# Designing a minibinder against a DjlA N-terminal domain protein

The target is a co-chaperone DjlA N-terminal domain-containing protein from Rhodobacterales. The site is mostly helical, mixing hydrophobic and charged side chains with short stretches of loop.

Target sequence: MIRVNILQRNNKDKGGPPLPDLPHALTPEDCLIAVMMTVSLSDGQIRTSELLRIEEIVDHLPVFASYDADRIKQVSQTVFDLMSEEDGLDALFGLVRENLPNHLWETAYAMACDVAAADAVMREGELRLLEEIRYELNIDRLHAAAIERGARARHMTL

The starting binder has 83 residues and four helices: MEWDEEEEKAAELLLFLAIYLSRRAVEKALAGASPEERAELRKEWIKIRDETLREVNKLLRRGGVFDRLFEKLERRRRRRRRR

A model of the two together, with the target as the first chain:
């Protein structure tokens, strides 16, 4: 229910009180989190290592310095709503392109790679989603390869 | 058919709780406790986090979220290959 309303709100907005933090008004930080969450969904289960990596990124990286972590609930609702819809992945990328400044598009890819590599193995679903992110966010192929390799190197184990 | 609205809402809340209960958030919440209290509370939070994540995965799998995302990725890959 919420899923369709997020995508259709431009056409069916009602005169109720304004709601700050509506899902269609994603912040740049929300977009980064949504991309990371979608990566964690792409391999048939969400792993503890992936959630811990997302939290670590949100807790330490400068782009999240003023982020209200309670917004993560709203972001997760948006992601789940989109995954229920046939064109939901297209909608996700549209929202990201609209609301994430271009200079952070490689940052989104880097964070996605870090989540995908969190338990030292990038799986087929994660690799396919990374390919879609690279395409949709116009990331140079050489930059994408370097970013992915760096993420793999950081998560190697003995 | 697909998962119902209650299961989806539960999965959303459980995922939020799992992220919120992550290691760093738990450490921040426990900063004022004694070392012994922190050790005990951390064990409980880890247990709750792991149980919550298991339930989230169960609900998402039952609801077909993982399979539908995989299908979306397959269709997009085929589209990029066609001329």
């Amino acid at each position: 229910m919420i899923r369709v309303n997020i995508l259709q709100r431009n056409n069916k907005d009602k005169g109720g009180p304004p709601l700050p933090d509506l899902p269609h008004a994603l912040t740049p930080e929300d977009c980064l989190i949504a991309v990371m969450m979608t990566v964690s969904l792409s391999d048939g289960q969400i792993r503890t290592s992936e959630l811990l990596r997302i939290e670590e990124i949100v807790d330490h990286l400068p782009v999240f310095a003023s982020y209200d972590a309670d917004r993560i609930k709203q972001v997760s609702q948006t992601v789940f709503d989109l995954m229920s819809e046939e064109d939901g992945l297209d909608a996700l990328f549209g929202l990201v392109r609209e609301n994430l400044p271009n200079h952070l598009w490689e940052t989104a890819y880097a964070m996605a790679c870090d989540v995908a590599a969190a338990d030292a193995v990038m799986r087929e679903g994660e690799l396919r989603l990374l390919e879609e992110i690279r395409y949709e966010l116009n990331i140079d192929r050489l930059h994408a390869a370097a970013i992915e390799r760096g993420a793999r190197a950081r998560h190697m184990t003995l | 058919m697909e998962w119902d609205e209650e299961e989806e809402k539960a999965a959303e809340l459980l995922l939020f709780l799992a992220i919120y209960l992550s290691r760093r958030a738990v450490e921040k919440a426990l900063a004022g406790a004694s070392p012994e209290e922190r050790a005990e509370l951390r064990k409980e939070w880890i247990k709750i986090r792991d149980e919550t994540l298991r339930e989230v995965n169960k609900l998402l799998r039952r609801g077909g979220v993982f399979d539908r995302l995989f299908e979306k990725l397959e269709r997009r890959r085929r589209r990029r290959r066609r001329r």

All structures here are modeled, so every effect on binding is a prediction rather than a measurement. Each variant is built on the best design so far, called the current lead, and compared with it. Changes always refer to binder residues.

## The flanks: binder helices 1 and 4

The first variant is L15F/S22D/L73I. In helix 1, L15 grazes target S76; loop residue S22 rests on target E55; and in helix 4, L73 contacts target L89, R128 and L129. Once these changes are made, the predicted interaction is strengthened, and this becomes the current lead. The pose shifts. F15 lies against target D70 and K73, D22 makes only glancing contact, and I73 keeps target R128 and L129. Binder R77 and R80 gain salt bridges to target E131. These and the broad phenylalanine ring may explain the gain, though no change is isolated.

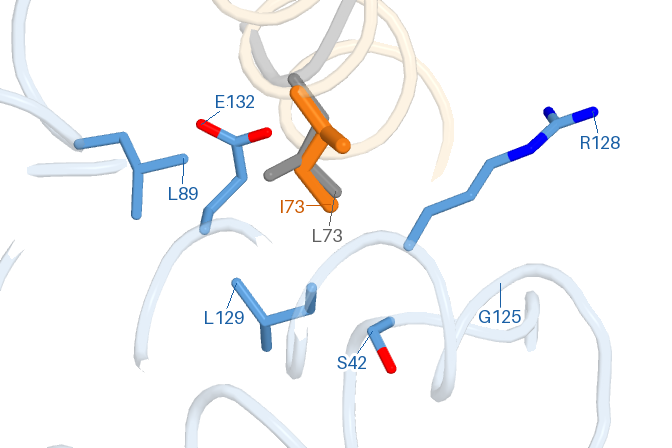
L73I near target L89, R128 and L129, with the old side chain gray, the new one orange and target residues blue. In every panel, a dashed line is a polar contact in that particular model; some don't hold up in repeat predictions, and the text doesn't count them.

In F15M/Y20V/K72E, F15 starts on target D70 and K73, and Y20 on target L7. K72, in helix 4, hydrogen-bonds to the backbone of target M83 and E85. Predicted affinity following these changes is about the same, so they are not kept. M15 retains only target K73, and V20 has no steady partner. E72 bonds to the backbone of target G88, L89 and D90, perhaps offsetting repulsion from target D87 and D90.

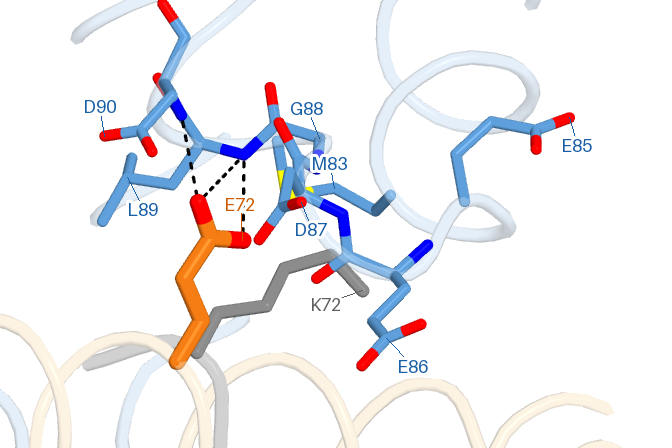
K72E beside the target stretch from M83 to D90.

L21M/F70Y alters L21, which lies on target L51 and E55, and F70, which brushes target R128. Adding this pair should make binding little different, and the lead stays. In a shifted pose, M21 loosens its contacts while Y70 settles against target R128, possibly an even trade.

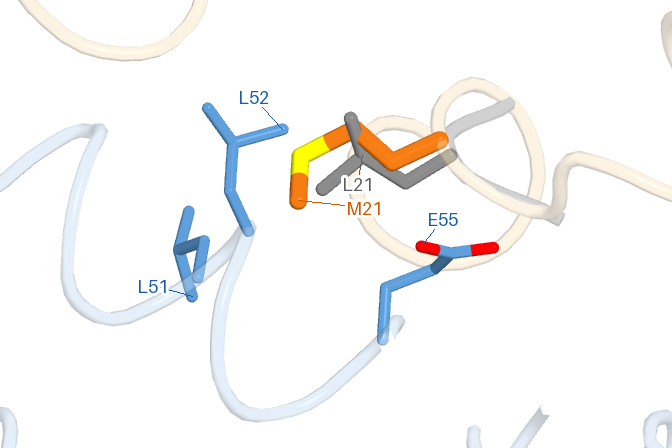
L21M near target L51, L52 and E55.

## The target's G44–I46 loop and acidic surfaces

V56A/N57R/R76F involves helices 3 and 4. V56 skims target I46, and N57 sits against target Q45 and I46, hydrogen-bonding to the latter's backbone. R76 forms salt bridges with target D90, E132 and E136 and touches target L89 and F93. Due to these changes, the modeled interaction is severely undermined, and the variant is dropped. It has no reliable pose. Phenylalanine cannot form salt bridges, and arginine may be too long for the loop hydrogen bond; either could be responsible.

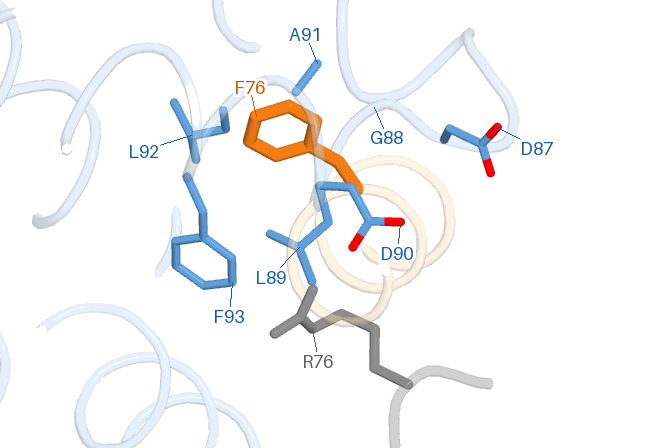
R76F near target L89, D90 and F93, with the variant laid onto the earlier pose.

Next comes L21M/F66L/R80Y. L21 contacts target L51 and E55, while F66, in helix 4, covers target L41 and G44–I46. R80 pairs with target E131 and E132 and leans on target Y135. Once these changes are made, predicted binding is far weaker, and the lead stands. The binder cannot be placed with confidence. Since L21M was tolerated earlier, suspicion falls on losing the ring at 66, the charge at 80, or both.

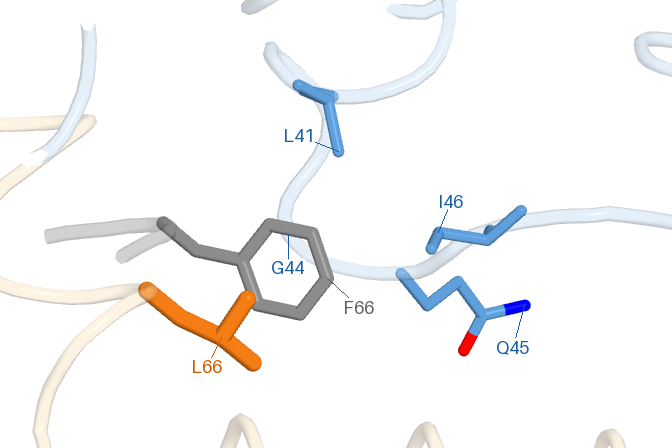
F66L beside target L41, G44, Q45 and I46.

R23Q/K28R lies in helix 2. R23 touches target E55 and makes a backbone hydrogen bond with it; K28 has no steady partner. Affinity following these changes is predicted to be essentially unchanged, and neither is adopted. The pose shifts, Q23 only grazes target L52 and E55, and R28 stays free. The contact at 23 seems dispensable.

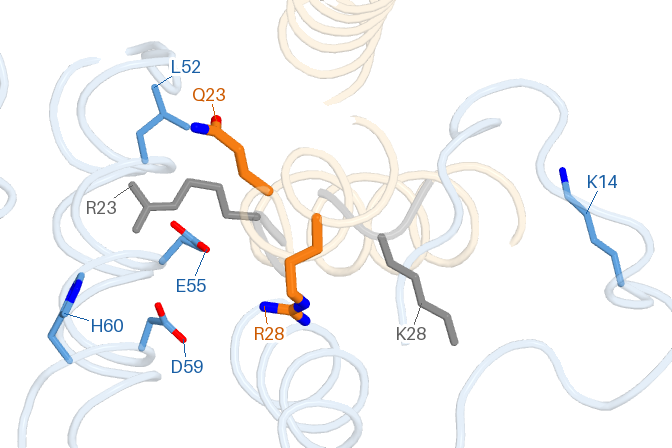
R23Q and K28R near target L52, E55 and D59.

In L14I/N57L/R77A, L14 starts against target F80 and N57 against the target's Q45 and I46. R77 lies along target R128 and pairs with target E131. Adding these changes should make binding much weaker, so they are discarded. No dependable pose emerges. Leucine has no side-chain hydrogen-bonding group, which again points toward N57, although the lost salt bridge or the branched isoleucine could also contribute.

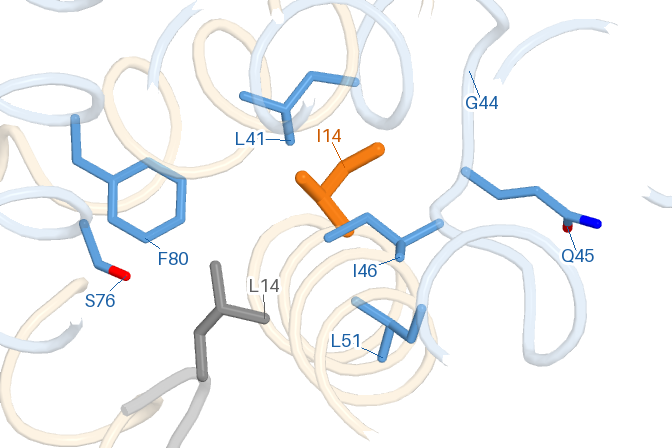
L14I near target I46, L51 and F80, with the variant laid onto the earlier pose.

## The surfaces around target E55 and F80

R23H/A25N/V65F replaces R23 at target E55, the unengaged A25, and V65, which meets target M83 from helix 4. With these changes, the predicted interaction is largely undisturbed, and the lead is retained. H23 still touches target E55, N25 stays free, and F65 spreads over target L41, F80 and M83. The pose shifts and helix 1 exchanges several contacts, which may cancel any benefit from the larger ring.

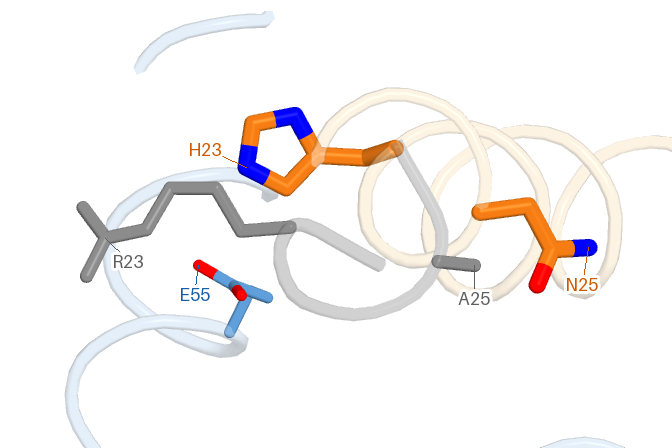
R23H and A25N near target E55, with the old binder laid onto the new pose.

E7Y/A18M enlarges two helix 1 residues. E7 only brushes target F80, and A18 touches target I72. Once this pair is introduced, the modeled interaction is strengthened, and the variant becomes the current lead. Y7 lies against target F80 and D81, while M18 reaches target L51, I54, E55 and I72. An aromatic partner for the target's phenylalanine and a flexible chain among its aliphatic residues probably bury more nonpolar surface. Their separate shares are unknown.

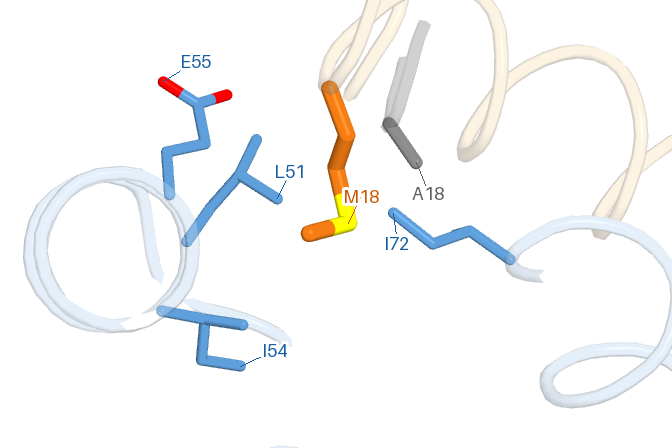
A18M among target L51, I54, E55 and I72.

W3L/K28E changes W3, which skims target S84, and the unengaged K28. Predicted affinity following these changes turns out much the same, so the lead stays. L3 skims the same serine and E28 finds no partner, suggesting that both positions are peripheral.

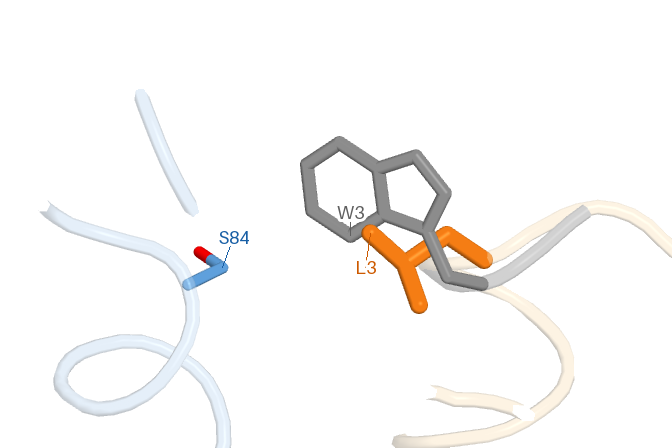
W3L beside target S84.

In R24F/I48L, helix 2 residue R24 begins in a salt bridge with target D59, while I48 in helix 3 has no steady target contact. Adding these changes should make binding no different, and they are not carried forward. Neither new residue engages the target. The salt bridge evidently adds little, perhaps because water competes for it.

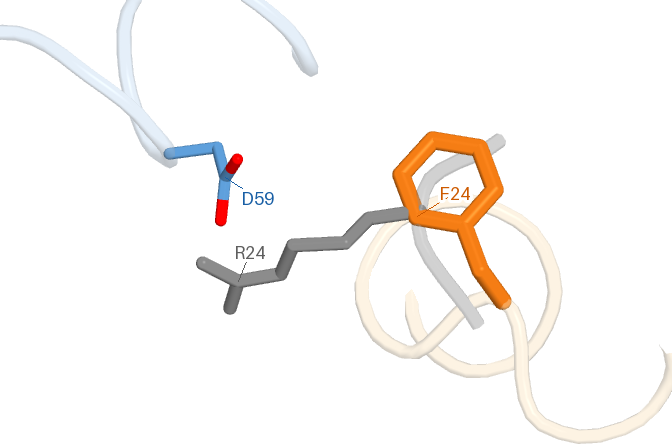
R24F near target D59.

## The target's loops and neighboring helices

E12Y/R23F/F66S replaces E12 on target K73, R23 at the fringe of target E55, and F66 over target L41, G44 and Q45. Due to these changes, the predicted interaction is badly undermined, and the variant is set aside. Y12 loses steady contact, F23 rests on target E55, and S66 reaches only target D43. Binder Y7 also leaves target F80 and D81. Position 23 has tolerated other changes, and serine cannot cover a ring's surface, so F66S is the likeliest cause.

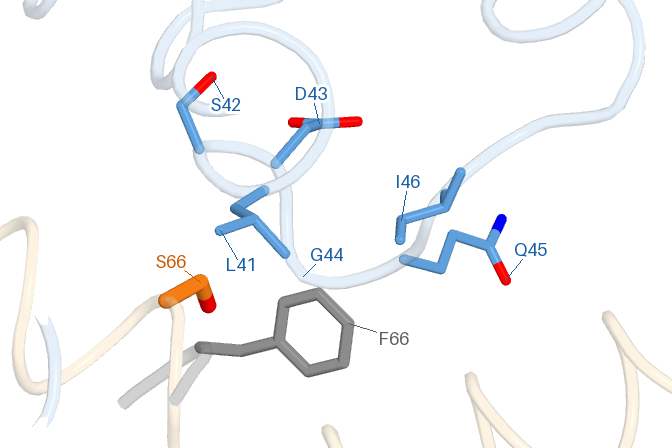
F66S beside the target stretch from L41 to I46.

In Y7T/L53F/R80Y, Y7 starts on target F80 and D81, helix 3 residue L53 on target I46, R47 and T48, and R80 on target E131, E132 and Y135. Once these changes are made, modeled binding is far weaker, and the lead holds. T7 keeps target F80 and hydrogen-bonds to target D81, while F53 adds target L51. Y80 has no steady contact, making the lost salt bridges a plausible explanation, though the smaller residue at 7 may matter too.

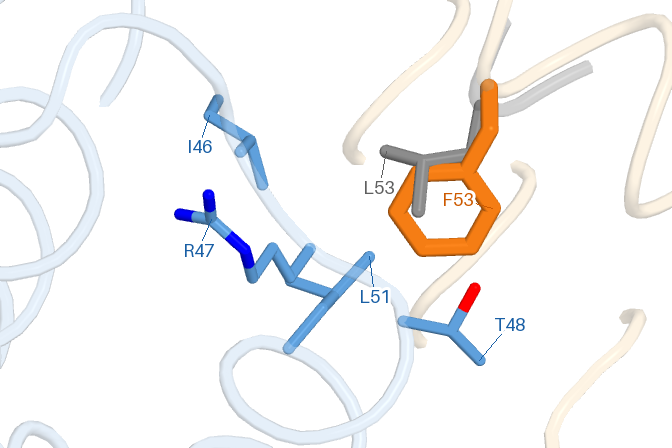
L53F near target I46, R47, T48 and L51.

Next is R49H/L69V/K72V. R49 touches target T48, and L69 nestles among target T38, L41, S42, M83 and L89. K72 bonds to the backbone of target M83 and E85. Affinity following these changes is predicted to be lower, so they are not kept. H49 preserves its contact, but V69 reaches only target L41 and M83, and V72 only target L89. Valine is probably too short to fill the space at 69, and its side chain cannot hydrogen-bond at 72.

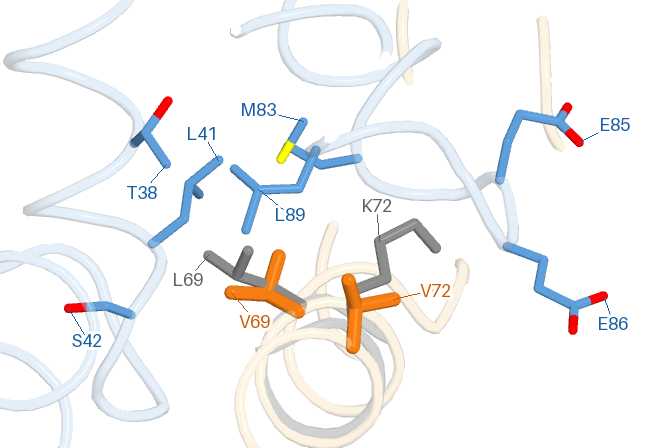
L69V and K72V near target T38, L41, S42, M83, E85 and L89.

Y7H/M18W/R68T alters Y7 on target F80 and D81, M18 among target L51, I54, E55 and I72, and R68 on target S84. Adding these changes should make binding weaker, and the lead remains. H7 keeps target F80 and bonds to target D81, W18 adds target V58, and T68 bonds to the backbone of target M83. These contacts do not explain the decline, although tryptophan may be too bulky or rigid here.

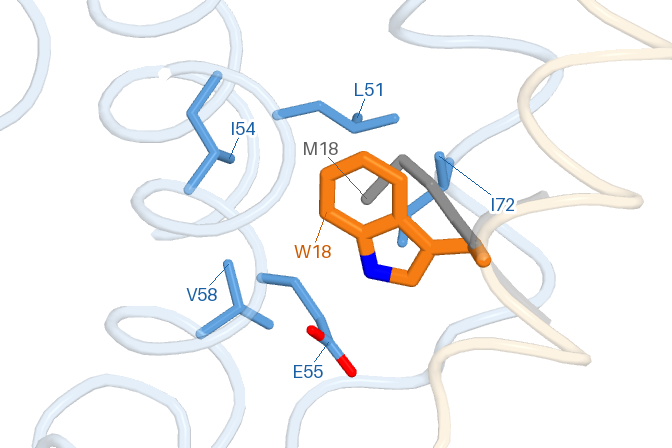
M18W among target L51, I54, E55, V58 and I72, with the old binder laid onto the new pose.

In E12I/F15V/K72R, E12 and F15 both start on target K73, with F15 also on target D70. K72 holds the backbone of target M83 and E85. Due to these changes, the modeled interaction is undermined, and they are dropped. I12 disengages, V15 retains only target K73, and R72 moves to target E86 and its backbone. Thinner helix 1 packing may be responsible. Since glutamate was tolerated at 72, positive charge there is unlikely to be the deciding feature.

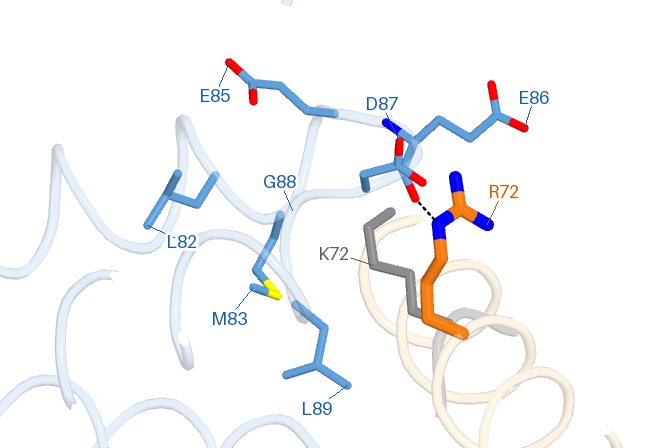
K72R beside the target stretch from L82 to L89.

E8Q/I73R/R80Q replaces E8, which grazes target Q77, I73 on target R128 and L129, and R80 on target E131, E132 and Y135. Once these changes are made, predicted binding is much weaker, and the lead is kept. The pose shifts, and Q8 meets target R3 and F80. R73 pairs with target D90, E132 and E136, the partners of binder R76 in the lead, while Q80 disengages. New salt bridges apparently cannot make up for the shift and the lost contacts at 80.

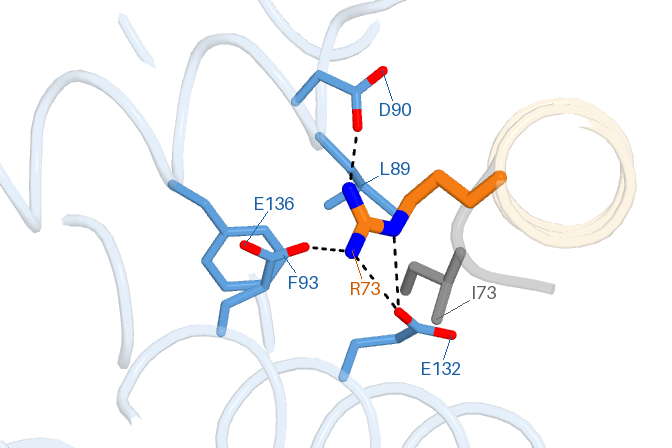
I73R near target L89, D90, F93, E132 and E136, with the old binder laid onto the new pose.

## What the target wants from a binder

The best design carries E7Y/L15F/A18M/S22D/L73I. It has a confidently modeled interface and is predicted to bind far better than the start.

Final sequence: MEWDEEYEKAAELLFFLMIYLDRRAVEKALAGASPEERAELRKEWIKIRDETLREVNKLLRRGGVFDRLFEKIERRRRRRRRR

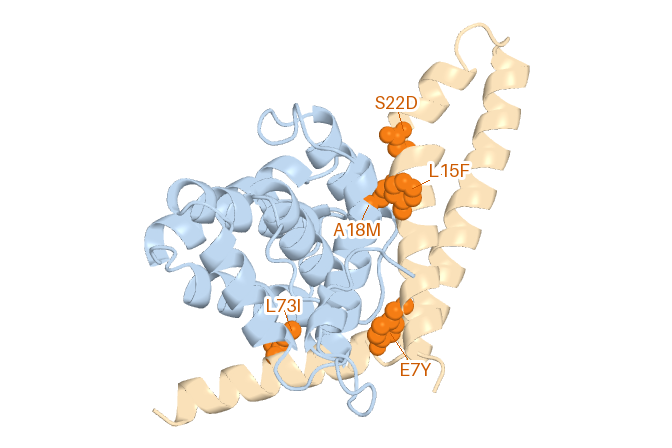
The whole final complex, with the target pale blue, the binder pale orange and side chains that differ from the start as orange spheres.

The predictions favor substantial nonpolar side chains along binder helix 1: tyrosine at 7 against target F80, phenylalanine at 15 against target K73, and methionine at 18 among target L51, I54 and I72. Near the target's L41–I46 stretch, they favor N57 for its hydrogen bond to the backbone, a ring at 66 and leucine at 69. Along helix 4, they favor a side chain at 72 that bonds to the target backbone around M83–D90, isoleucine at 73, and arginines at 76, 77 and 80 facing target D90, E131, E132 and E136.

Binder positions 3, 23, 24, 25, 28 and 48 appear tolerant. The predictions argue against valine at 15 or 69, tryptophan at 18, and especially replacing N57, F66 or R80: every variant that did so fared far worse. Because changes always came in groups, these recurring patterns are firmer guides than any single variant.